# Designing a nanobody against a PAS domain-containing protein

The target is a PAS domain-containing protein from Roseobacteraceae, possibly just one domain of it. The site spans D12 to P16, a strand-and-loop patch from S36 to T42, and the region from G58 to E67.

Target sequence: MIENTDLIEMRDLGFPAPERAAAMMSCTRDCVKLLSPEGLITYMSHNGRCAMEIDDLGAIVGRRWSEVWPSESTPLIEGAVTAACDGKMAHFIAECPTARQRLARWDVTVIGIAGQDGRLDEIMAVSRETLDPCRPLTIT

Starting nanobody: QVQLQESGGGLVQAGGSLRLSCAASGNELLLNLMGWYRQAPGKEREFVAAISRGGNANYADSVKGRFTISRDNAKNTVYLQMNSLKPEDTAVYYCASGIRIYWGQGTQVTVSS

Numbering is sequential along each chain, with no antibody scheme. All structures and binding effects here are computed rather than measured.

## Step 1: G to Q at position 54, R to Q at position 100

The starting nanobody has no reliable pose, so its contacts are unknown. What do these swaps do?

The variant is predicted to bind worse. It also lacks a reliable pose, leaving no contacts to explain why.

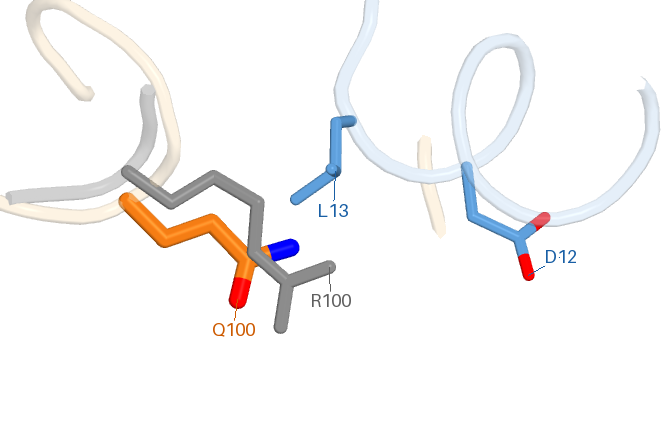
R to Q at position 100 near target D12 and L13, with the old binder overlaid on the new pose (old side chain gray, new orange, target blue). Only one of the repeated predictions is pictured each time, with dashes for its possible hydrogen bonds; some don't hold up in repeat predictions, and the text doesn't count them.

## Step 2: L to G at position 30, G to Q at position 54

Neither old residue has known contacts. How does this pairing fare?

It is predicted to be helpful and becomes the working design. A credible pose appears: binder G30 grazes target D12, while binder Q54 hydrogen-bonds to target D56 and rests against G58. Less bulk in CDR1, a polar contact from CDR2, or both may help.

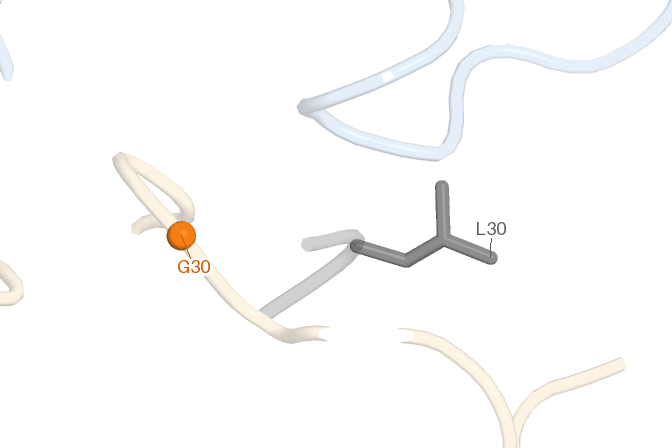
L to G at position 30, with the old binder overlaid on the new pose and no target residue close enough to draw.

## Step 3: G to Y at position 30, L to F at position 31

In CDR1, G30 grazes target D12, and L31 lies against target L13. Do aromatic rings suit these spots?

Predicted binding is far worse, and the pose becomes uncertain. One or both rings may crowd the target.

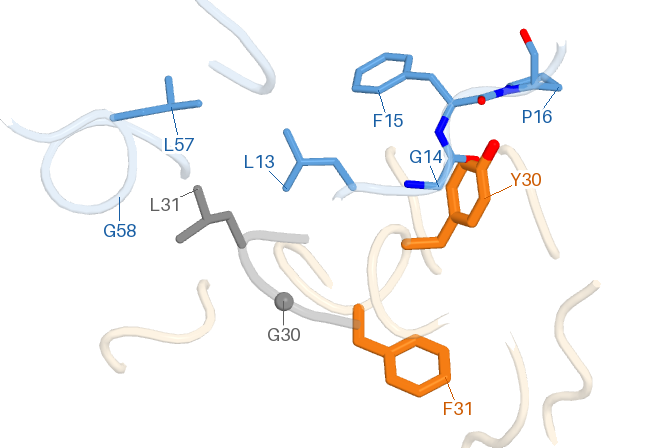
The swaps at 30 and 31, overlaid on the earlier pose near target L13 to P16.

## Step 4: R to Q at position 100

R100, in CDR3, leans on target P37 and forms a salt bridge with E38. Can glutamine stand in?

The swap is predicted to be very harmful, leaving no dependable pose. Arginine's charge, reach or shape probably matters.

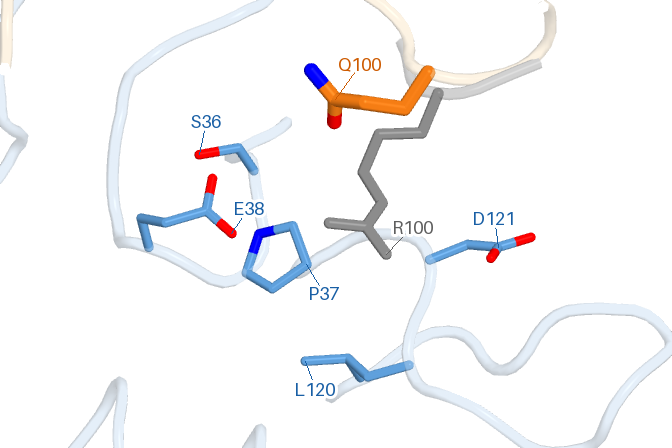
R to Q at position 100, overlaid on the earlier pose near target P37 and E38.

## Step 5: E to T at position 28, I to V at position 99

Binder E28 has no stable contact, while I99 meets target F15. What do smaller residues change?

Together they are predicted to be harmless, with no gain, and are not kept. Binder T28 stays free, and V99 contacts target G14 and F15, apparently preserving the hydrophobic fit.

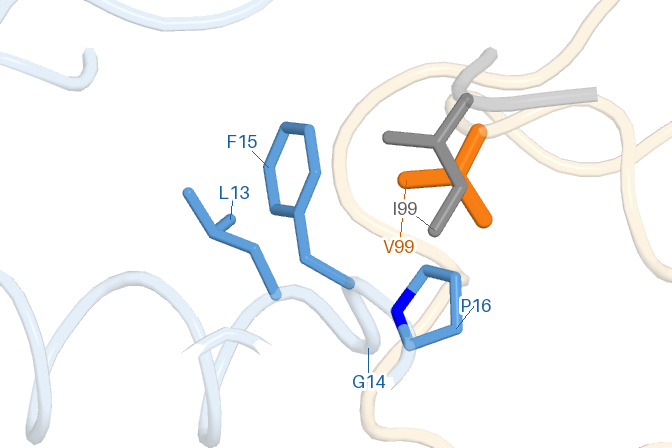
I to V at position 99 beside target G14 and F15.

## Step 6: G to A at position 30, R to K at position 100

Binder G30 brushes target D12, and R100 engages target P37 and E38. How do conservative swaps fare?

The pair is predicted to bind worse. Binder A30 brushes target D12 and L13, while K100 leaves target E38 and only skims D121. Positive charge alone may not suffice, though A30 could share the blame.

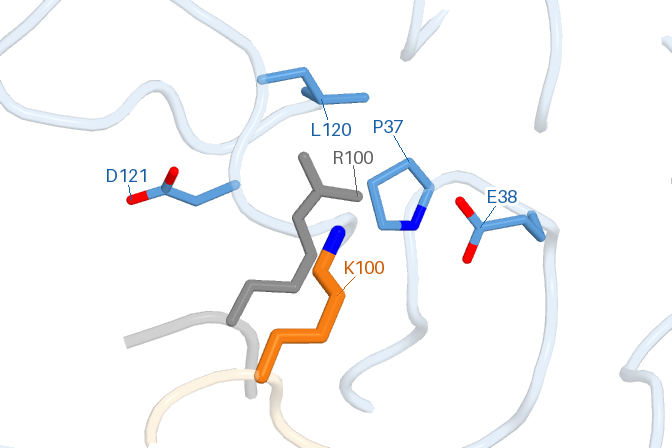
R to K at position 100 near target E38 and D121.

## Step 7: L to V at position 33

L33, in CDR1, sits against target L40 and G62. What happens when it is shortened?

The swap is predicted to be harmful. The pose shifts, binder V33 meets target V61 and G62, and framework Y37 loses its hydrogen bond to target E38. Leucine's shape may help seat the nanobody.

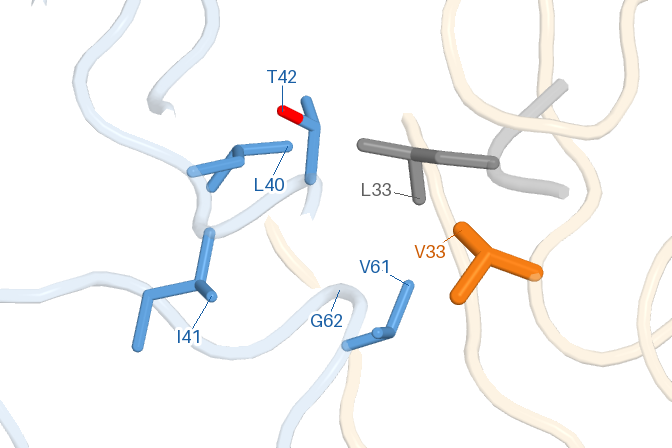
L to V at position 33 near target L40, V61 and G62.

## Step 8: R to I at position 100

Binder R100 both touches target P37 and pairs with E38. Will a hydrophobic side chain serve?

This variant is predicted to bind far worse and has no trustworthy pose. Branched and uncharged, isoleucine probably mimics arginine poorly.

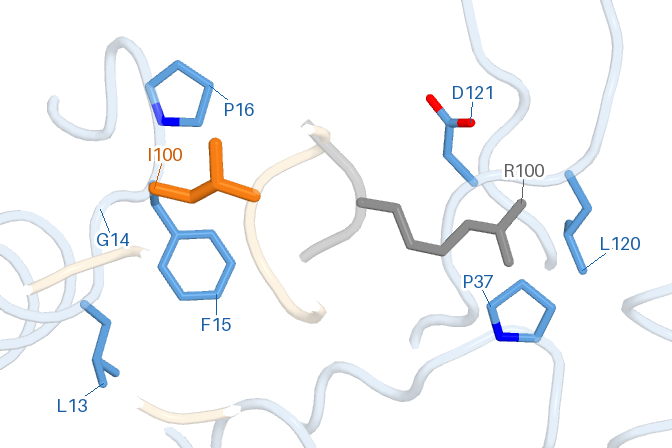
R to I at position 100, overlaid on the earlier pose near target P37 and D121.

## Step 9: L to F at position 33, R to D at position 100

Binder L33 contacts target L40 and G62, and R100 contacts target P37 and E38. What follows from a ring and a reversed charge?

The combination is predicted to be very harmful, with no clear pose. Aspartate may repel target E38, and the ring's own effect cannot be separated.

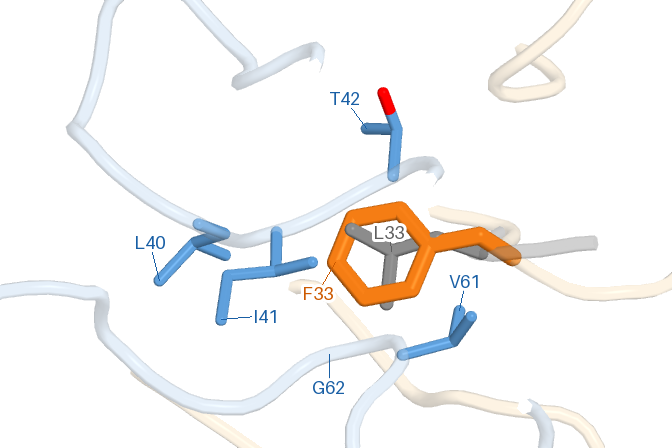
L to F at position 33, overlaid on the earlier pose near target L40 and G62.

## Step 10: R to A at position 100, I to V at position 101

Binder R100 reaches target P37 and E38, while I101 rests on target P16. How does CDR3 respond to trimming?

Binding is predicted to be worse. Binder A100 only skims target D121, and V101 holds no lasting contact. Both may be too short.

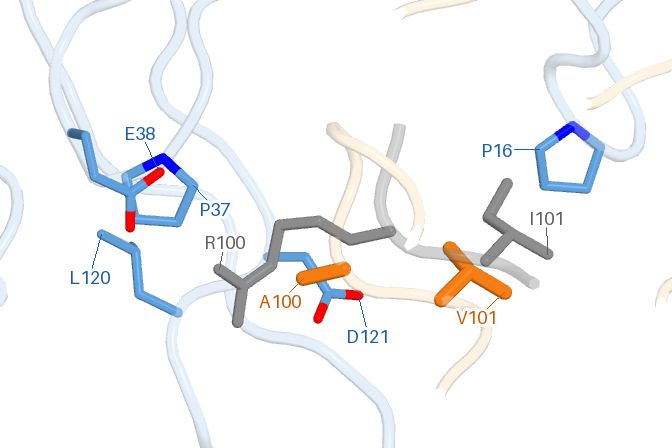
The swaps at 100 and 101 near target P16, P37 and E38.

## Step 11: L to S at position 29, N to S at position 58

Binder L29 has no stable contact. N58, in CDR2, touches target L40 and hydrogen-bonds to the backbone of G62. What do two serines do?

They are predicted to be helpful, and both join the working design. Binder S29 grazes target D12, and S58 keeps the old contacts. New hydrogen bonds link binder N56 to target G58's backbone, and binder Y59's backbone to target R64, suggesting that CDR2 settles closer.

Binder L33 leaves target L40, and R100 loses its salt bridge, so that bridge may not fully explain the preference for arginine.

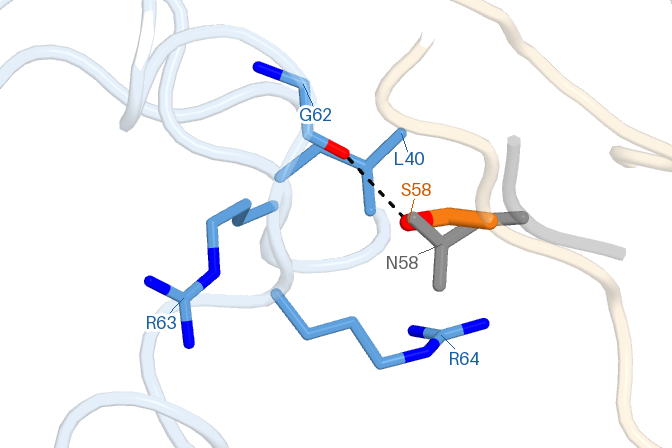
N to S at position 58 near target L40, G62 and R64.

## Step 12: S to G at position 52, I to W at position 99

Binder S52 rests on target V61, while I99 currently lacks steady contact. What comes of shrinking one and enlarging the other?

The variant is predicted to bind worse. Binder W99 meets target F15 and T42, but G52 hardly reaches target V61, and binder L33 leaves target G62. Lost packing may outweigh the ring's contacts.

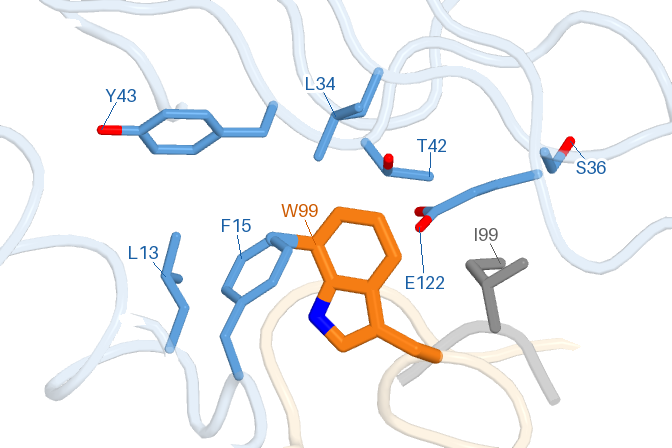
I to W at position 99 near target F15 and T42.

## Step 13: G to I at position 98

G98, in CDR3, makes no steady contact. What does adding a side chain do?

The result is predicted to bind better and becomes the working design. Binder I98 merely brushes target S36, I99 gains target L13, and R100 leaves target P37. Isoleucine may act indirectly, by restraining the loop.

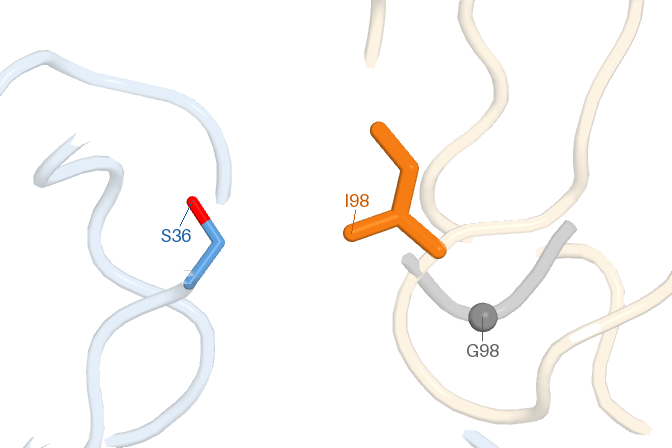
G to I at position 98 beside target S36.

## Step 14: S to A at position 52

Binder S52 lies against target V61. Does its hydroxyl matter?

The swap is predicted to be neutral and is not kept. Binder A52 makes the same contact, suggesting that a methyl group suffices.

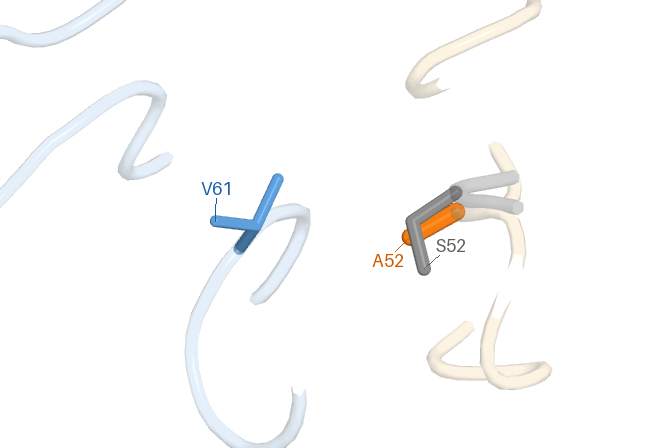
S to A at position 52 beside target V61.

## Step 15: E to T at position 28, Y to F at position 59

Binder E28 has no stable contact, and Y59 hydrogen-bonds through its backbone to target R64. Do these side chains matter?

Predicted binding is about the same, so the working design stands. Binder T28 stays free, and S58 loses target L40. Binder F59 keeps the backbone bond, which needs no hydroxyl.

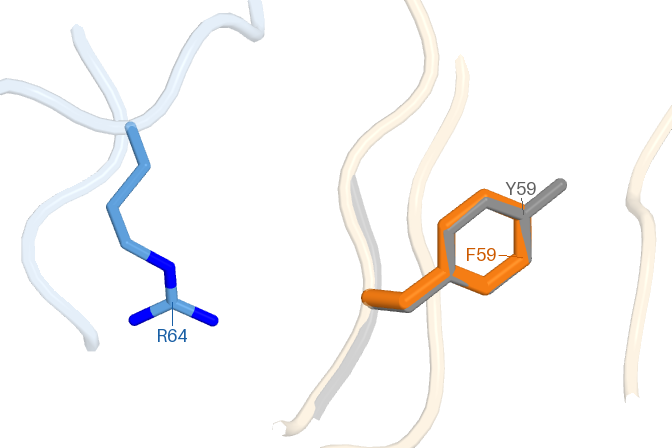
Y to F at position 59 beside target R64.

## What this target wants from a binder

The best design carries the swaps from steps 2, 11 and 13. It is predicted to bind far better than the start, with a confidently modelled interface.

Final nanobody: QVQLQESGGGLVQAGGSLRLSCAASGNESGLNLMGWYRQAPGKEREFVAAISRQGNASYADSVKGRFTISRDNAKNTVYLQMNSLKPEDTAVYYCASIIRIYWGQGTQVTVSS

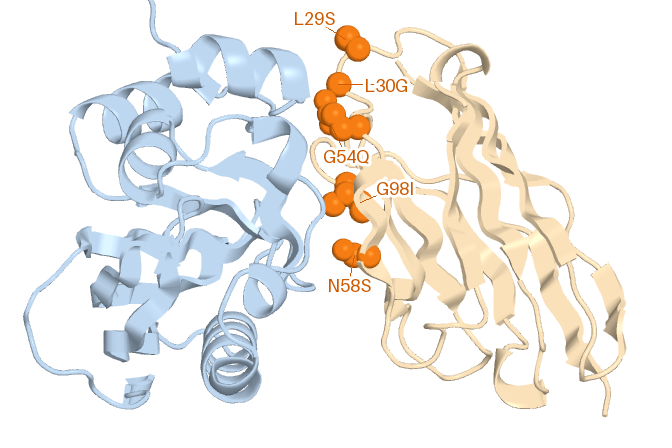
The final complex, with the target pale blue, the binder pale orange and changed side chains as orange spheres.

The predictions favor a largely polar CDR2 along target G58 to R64. Binder N56 and S58 hydrogen-bond to the target's backbone, Q54 rests on target G58, and Y59's backbone bonds to target R64. Serine or alanine at binder position 52 suits target V61.

Framework Y37 and F47 cover target E38, with F47 also on target L40. Binder N32 meets target L13, while I99 supplies a midsized hydrophobic side chain for target L13, F15 and T42.

The predictions also favor leucine at binder position 33, isoleucine at 98 and arginine at 100, although R100's final contacts do not explain its value. They argue against replacing that arginine or shortening L33. Small residues at 29 and 30 appear preferable, and rings at 30, 31, 33 or 99 look risky, but all of these were tried only in pairs.